Editing a nanobody against a Paenibacillus hexapeptide-repeat transferase

The site posed a problem of mixed chemistry: a binder had to cover nonpolar side chains on a set of loops while accommodating the charges and exposed backbone around them. The target was a transferase hexapeptide (six repeat-containing) protein from Paenibacillus, possibly a single domain of it. All structures and binding verdicts here came from calculation, and none from experiment.

Target sequence: MSESGTFIGNNNTIGHGAILHNCMIGNDNVIGMNAVVLDGTTIENENVIAAGSVITGNSKITNRQLVAGSPGQVKKELSGNSLWWVQESSKQYLKLVERYDNQYKYTSALKS

Starting nanobody: EVQLVESGGGLVQAGGSLRLSCVASGIDISSDRLAWYRQPPGNERDWVATIKGGLAFYADSVKGRFTVSRDNAKNTLYLQMNSLEPEDTATYYCWDNNYKIWGQGTLVTVSS

Here is the predicted structure of the unmutated complex.
Amino acid sequence: MSESGTFIGNNNTIGHGAILHNCMIGNDNVIGMNAVVLDGTTIENENVIAAGSVITGNSKITNRQLVAGSPGQVKKELSGNSLWWVQESSKQYLKLVERYDNQYKYTSALKS
Amino acid sequence: EVQLVESGGGLVQAGGSLRLSCVASGIDISSDRLAWYRQPPGNERDWVATIKGGLAFYADSVKGRFTVSRDNAKNTLYLQMNSLEPEDTATYYCWDNNYKIWGQGTLVTVSS
Repeated sequence: MSESGTFIGNNNTIGHGAILHNCMIGNDNVIGMNAVVLDGTTIENENVIAAGSVITGNSKITNRQLVAGSPGQVKKELSGNSLWWVQESSKQYLKLVERYDNQYKYTSALKS
Repeated sequence: EVQLVESGGGLVQAGGSLRLSCVASGIDISSDRLAWYRQPPGNERDWVATIKGGLAFYADSVKGRFTVSRDNAKNTLYLQMNSLEPEDTATYYCWDNNYKIWGQGTLVTVSS
């Protein structure tokens, strides 16, 4: 009946070991390896969540921000080449997956 | 007293449009995860759309036709329904996931 899950939009790169609990994540984000995103958090678009960060509950991360730490804090706004990388990372990840097709399947983070 | 009250349902021809409203009282919904659900006659309650912050997600069956939004000044959640089909016939409920409360529902009937 009630919706209890995590919603993940398109073109996100979700690092290994990331834990996403009851949060909403928009598009074109990079969520670093072993990052934790807790209940009630929204992460809109084109953000980077640094590996190992802990994004505490009910956090509001808007657009084009680099977030790091435990607890996670916005470190700077992304622009220029760093923004281009965020926008392109899911495309590059898909190209890499195609190259290793015989050995790996990493599917769910790219189909939401 | 905390409550959600839906309105705007009615009878509409296929291809038509309706706008549903859900007015909250006794709570401030501006930061909550809110959702619309619908219960077709004789069936289970199905998820339609969810909104929190700047993010909205939709069931595949309504993408491109329905838009969820809110007006924080009026403490009101909306569902704009366009290109309605007979299969959209249902009682529509709003849901506040933070407070775990349902509205009373508003009936939408789409005739061919």

Numbering ran sequentially along each chain, without an antibody scheme. In the starting model, the binder's CDR2 residues Thr50, Lys52, Leu55 and Phe57 surrounded target Met24. Arg33 in CDR1 lay against target Phe7 and Met24, while framework residues and CDR3 met the target's N-terminus. A script chose the edits, all in the binder, and each candidate was compared with the incumbent, the best design up to that point.

Candidate 1, G54I/F57L in CDR2, was a far poorer predicted binder. The backbone of Gly54 had hydrogen-bonded to target Glu44, and Phe57 had rested on target Phe7, Ile8, Gly9 and Met24. The candidate could not be placed reliably, so either a stiffer loop or the missing ring might have been responsible.

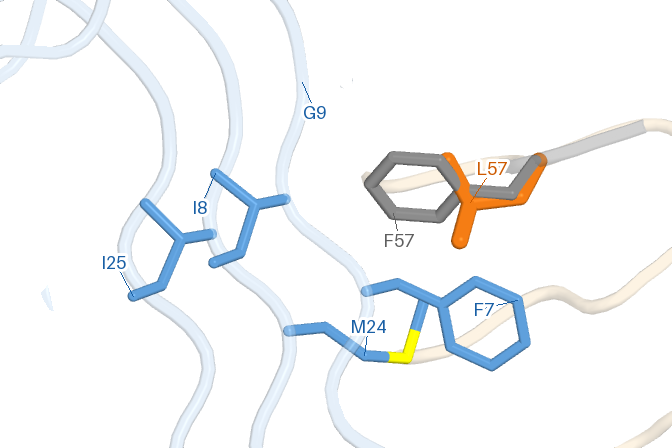
F57L overlaid on the earlier pose near target Phe7 and Met24, with the old side chain gray, the new one orange and target residues blue. In every panel, a dashed line is a polar contact in that particular model; the discussion ignores those that don't recur across predictions.

With I51L/F57Y, predicted affinity fell steeply, and no dependable pose emerged. Ile51 in CDR2 had only grazed target Met24. Tyrosine kept the ring at 57 but added a hydroxyl, which might have lacked room or a partner, although the isoleucine change could not be cleared.

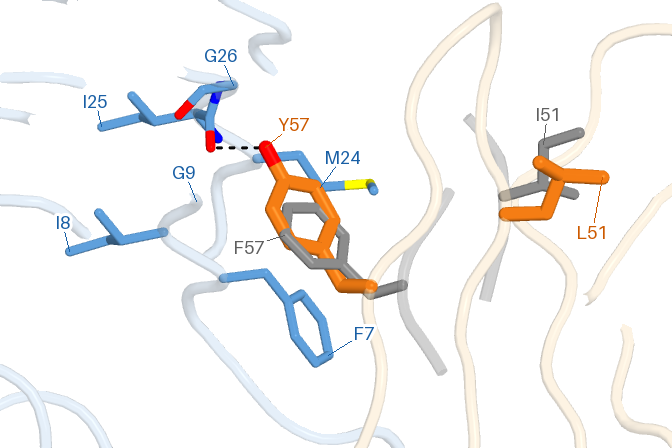
I51L/F57Y near target Phe7, Gly9 and Met24.

G53H, in CDR2, was predicted to be harmless, with no clear benefit. Gly53 had only brushed target Glu44, whereas histidine reached target Thr42 and Lys60. The added contact did not displace the incumbent.

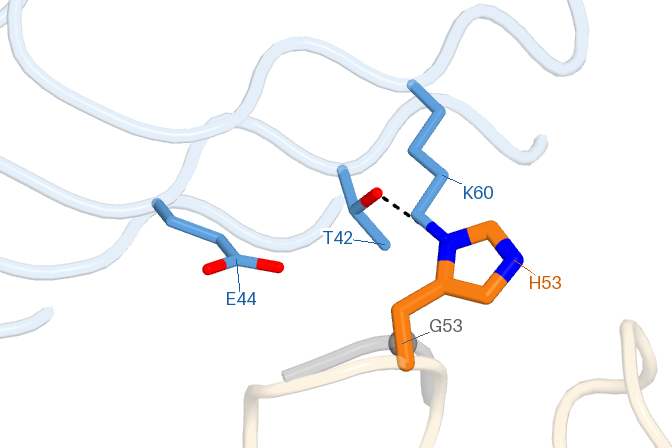
G53H with target Thr42, Glu44 and Lys60.

T50N/K52Q was favored by the calculation and became the incumbent. Asn50 stayed against target Phe7 but gave up threonine's contact with Met24. Gln52 retained lysine's packing on target Met24 and Thr42 and its hydrogen bond to the Gly40 backbone. A neutral amide might have made that bond at a lower cost in shed water, but the two edits were not separated.

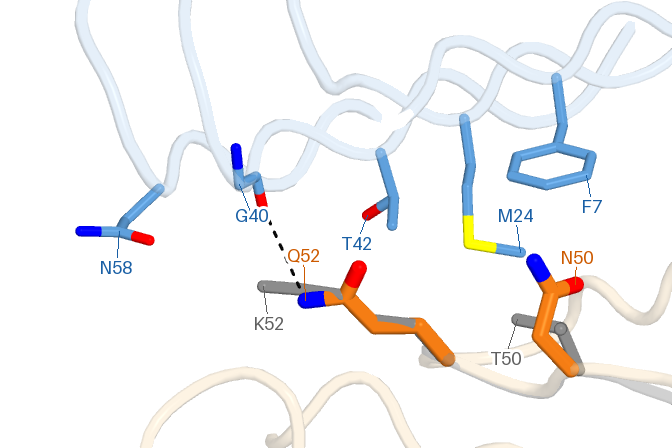
T50N/K52Q with target Phe7, Met24, Gly40 and Thr42.

R33S/N50Y was predicted to be very harmful. Arg33 had hydrogen-bonded to the backbone of target Gly5 and Asn22 while lying across Phe7 and Met24. Serine was probably too short for that work, and tyrosine might have crowded target Phe7, where Asn50 had sat. The modelled placement was too uncertain to tell.

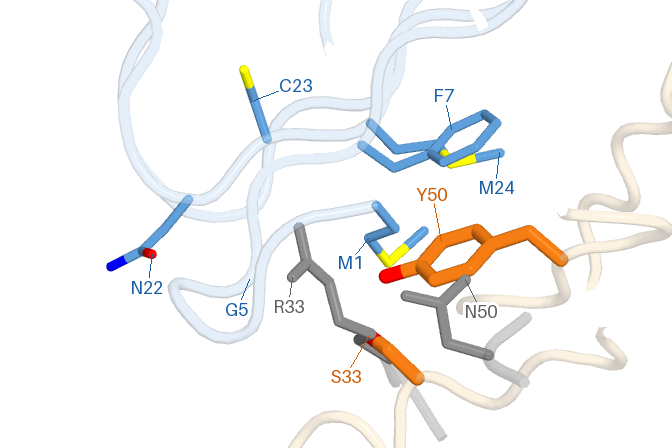
R33S/N50Y near target Gly5, Phe7, Asn22 and Met24.

S31G, in CDR1, left predicted affinity essentially unchanged and was not kept. Serine and glycine both barely reached target Lys60, suggesting that the hydroxyl contributed little.

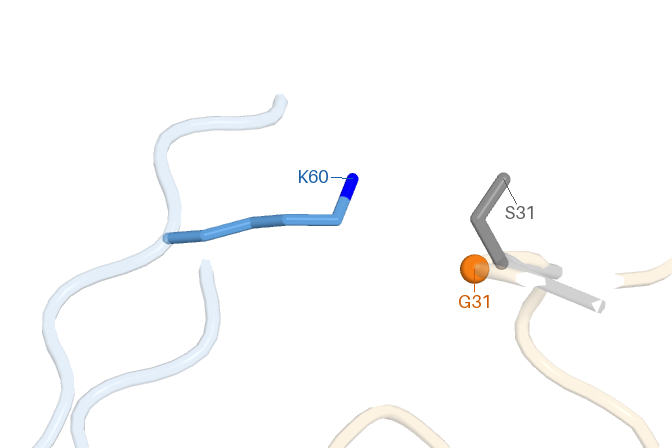
S31G beside target Lys60.

For N50R/G54S, predicted affinity decreased. Arg50 kept contact with target Phe7, reached Met24 and formed a salt bridge with Glu3. Ser54 hydrogen-bonded to target Glu44, which Gly54 had only skimmed in the incumbent. In the framework, Tyr37 gained a hydrogen bond to target Glu3, and Arg45 and Trp102 met target Met1, but Trp47 lost target Phe7. The new polar contacts perhaps failed to repay their desolvation and that lost packing.

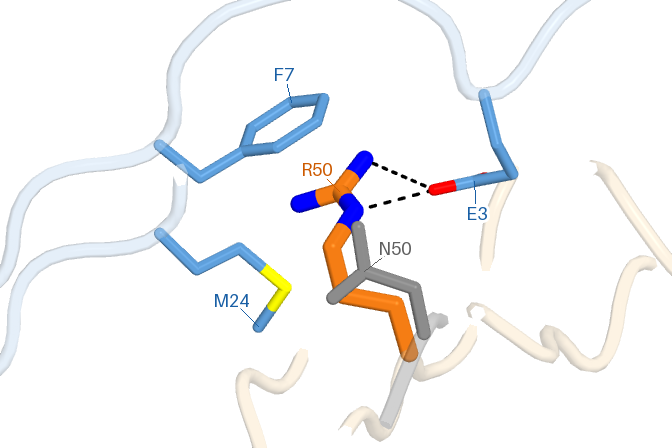
N50R with target Glu3, Phe7 and Met24.

The calculation strongly disfavored S31Y/F57G and found no convincing pose. Tyrosine added bulk where Ser31 had scarcely met target Lys60, and glycine removed the whole ring covering target Phe7, Ile8, Gly9 and Met24. The emptied patch seemed the likelier cause.

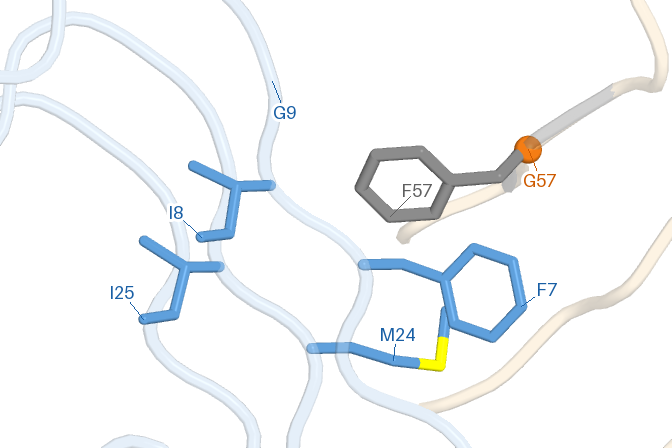
F57G overlaid on the earlier pose near target Phe7, Ile8, Gly9 and Met24.

F57M alone made a much poorer predicted binder. Methionine still touched target Phe7, Ile8 and Met24 but missed Gly9, and the binder's Leu55 lost target Thr42. This isolated edit suggested that nonpolar character was insufficient: a flat, rigid ring probably fitted against the glycine's exposed backbone better than a flexible chain did.

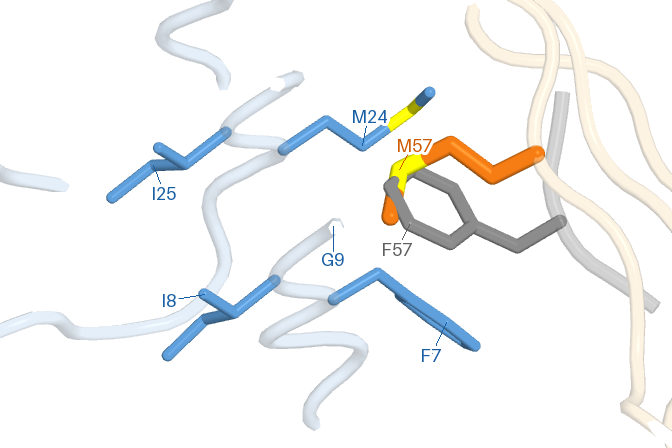
F57M with target Phe7, Ile8, Gly9 and Met24.

Predicted affinity decreased sharply with L55Y/F57D, which could not be docked with any certainty. Leu55 had spanned target Met24, Ile25, Gly26, Thr42 and Glu44. Tyrosine might have overfilled that space, while aspartate would have brought a charge to the largely nonpolar surface under Phe57.

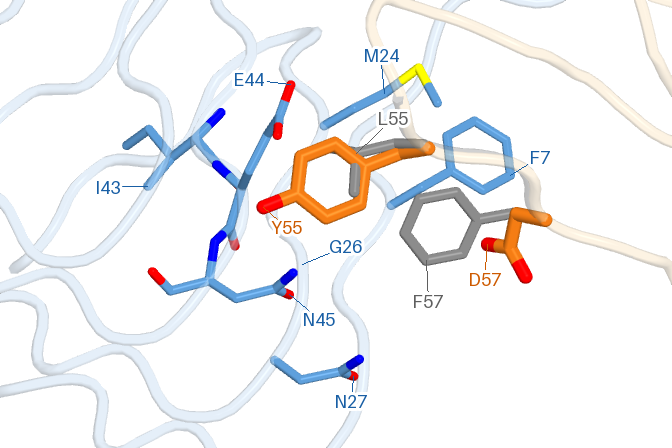
L55Y/F57D overlaid on the earlier pose near target Phe7, Met24 and Glu44.

S31D/N50T was predicted to be neutral, and the incumbent stayed. Asp31 turned a glancing contact with target Lys60 into a salt bridge, and the restored Thr50 touched target Met24 as well as Phe7. The tie hinted that Gln52 lay behind the earlier gain, though the effects at 31 and 50 could have cancelled.

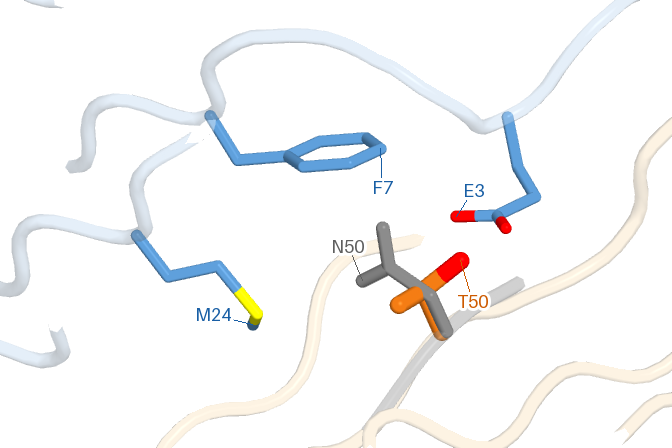
N50T with target Glu3, Phe7 and Met24.

S31E/F57H was heavily disfavored by the calculation. Glu31 formed a salt bridge with target Lys60, and the binder's Tyr37 gained a hydrogen bond to target Glu3. His57 kept target Phe7 and Met24 and hydrogen-bonded to the Ile25 backbone, but lost Ile8 and Gly9. As with methionine, incomplete coverage of that patch was a plausible cause.

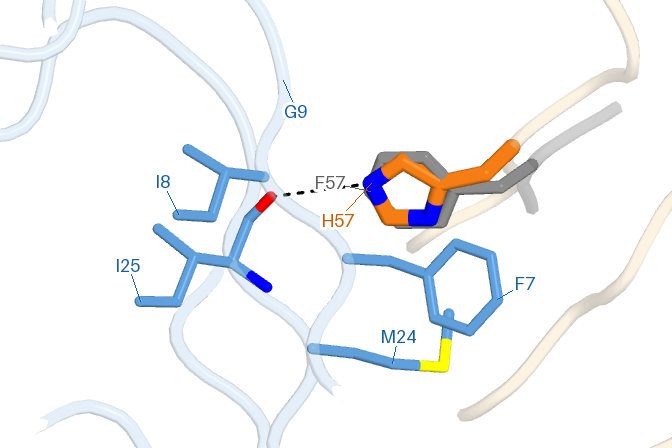
F57H with target Phe7, Met24 and Ile25.

G53H, now made alongside Asn50 and Gln52, was predicted to be helpful and was carried forward. Glycine had no steady partner, and histidine again packed on target Thr42 and Lys60. Those contacts did not explain why the same edit had earlier been neutral; the altered neighbors or variation in the calculation might have mattered.

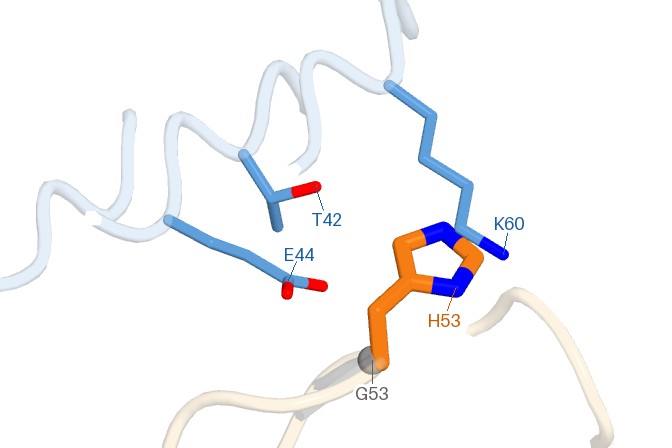
G53H with target Thr42, Glu44 and Lys60.

Predicted affinity rose with S31D/D32S, which became the incumbent. The pair moved a negative charge one place along CDR1, and neither position steadily contacted the target before or after. Elsewhere, His53 gained a hydrogen bond to target Thr42, and Arg33 lost its bond to the target's Asn22 backbone. The benefit was presumably indirect, perhaps through loop positioning.

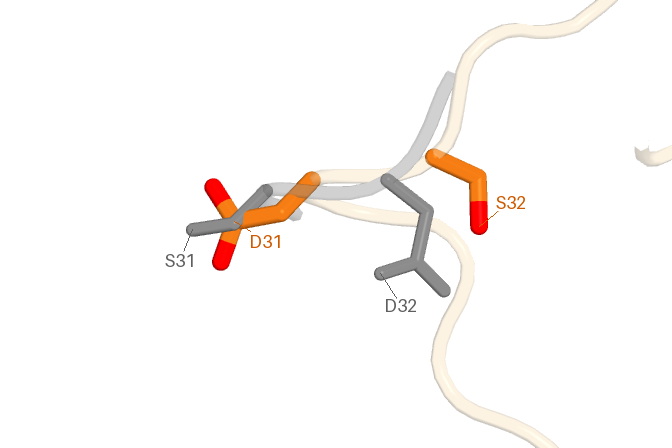
S31D/D32S, with no target residue close enough to be drawn.

G54V/L55P was a far poorer predicted binder and lacked a trustworthy pose. Gly54 had hydrogen-bonded through its backbone to target Glu44, and Leu55 had covered target Met24, Ile25, Thr42 and Glu44. Valine and proline both restrict backbone angles, so either might have distorted the CDR2 turn, and proline also lacked leucine's reach.

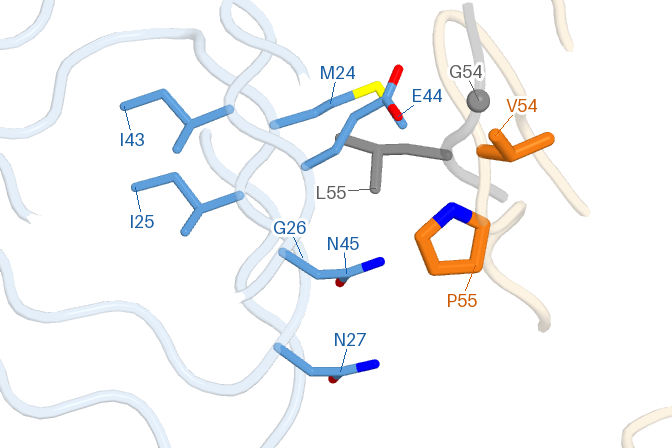
G54V/L55P overlaid on the earlier pose near target Met24, Ile25 and Glu44.

N97E, in CDR3, was predicted to be harmless but brought no gain and was set aside. Asparagine had grazed target Glu3, and glutamate grazed Glu3 and Ser4, probably too loosely for the like charges to matter.

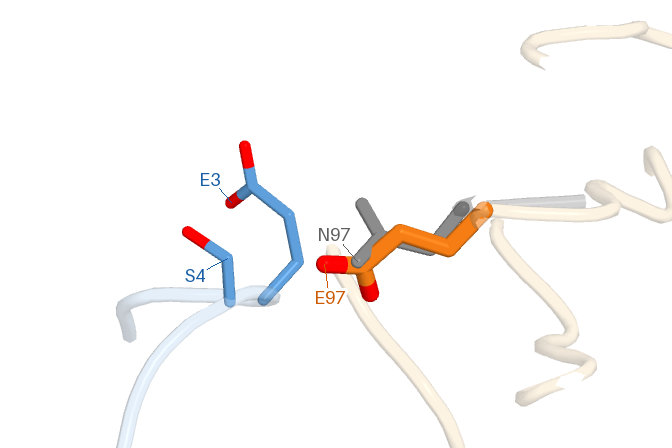
N97E near target Glu3 and Ser4.

With A56H, in CDR2, predicted affinity held about level, and the incumbent remained. Alanine had no steady target contact and histidine merely brushed target Met24, consistent with a position largely outside the interface.

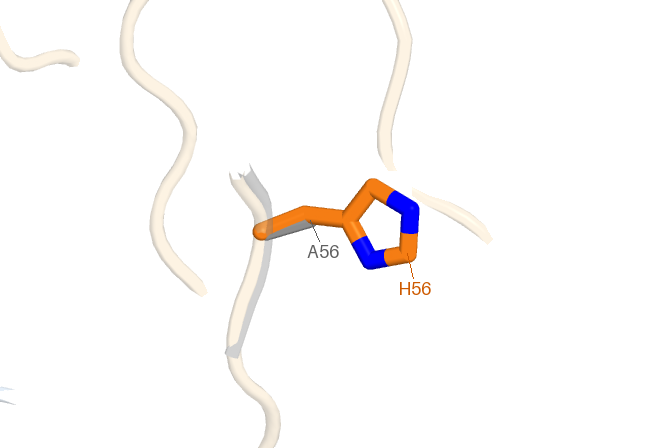
A56H, with no target residue close enough to be drawn.

The best design overall carried S31D/D32S/T50N/K52Q/G53H. It was a far better predicted binder than the start, although its modelled interface was only moderately confident.

Final nanobody: EVQLVESGGGLVQAGGSLRLSCVASGIDISDSRLAWYRQPPGNERDWVANIQHGLAFYADSVKGRFTVSRDNAKNTLYLQMNSLEPEDTATYYCWDNNYKIWGQGTLVTVSS

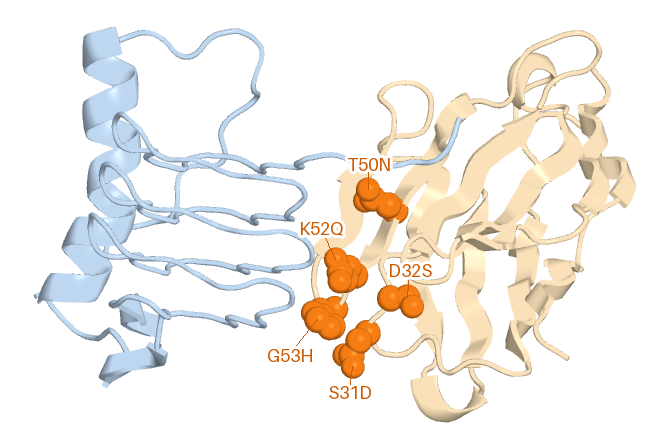
The final complex, with the target pale blue, the binder pale orange and the side chains that differ from the start as orange spheres.

The predictions favored a binder that covered target Phe7 and Met24 closely. The clearest preference was for phenylalanine at binder position 57, reaching Ile8 and Gly9 as well. Every candidate that replaced it fared far worse, though only methionine was tested alone. Arg33, long enough to cross that patch and bond to target Glu3 and the Gly5 backbone, also appeared worth keeping, as did flexible Gly54 and aliphatic Leu55 near target Glu44. That evidence came only from paired edits.

Around this core, the predictions favored polar, largely neutral side chains: Gln52 at the target's Gly40 backbone, His53 against Thr42 and Lys60, and Asn50, which hydrogen-bonded to Glu3 in the final model. Binder Tyr37, Trp47 and Trp95 completed the contact with the target's N-terminal stretch, but were never varied. Asp31 with Ser32 was favored without direct contact, and positions 56 and 97 tolerated the changes tried. The calculations argued against shortening Arg33 while enlarging residue 50, stiffening the turn at 54 and 55, or trading close nonpolar packing for extra salt bridges.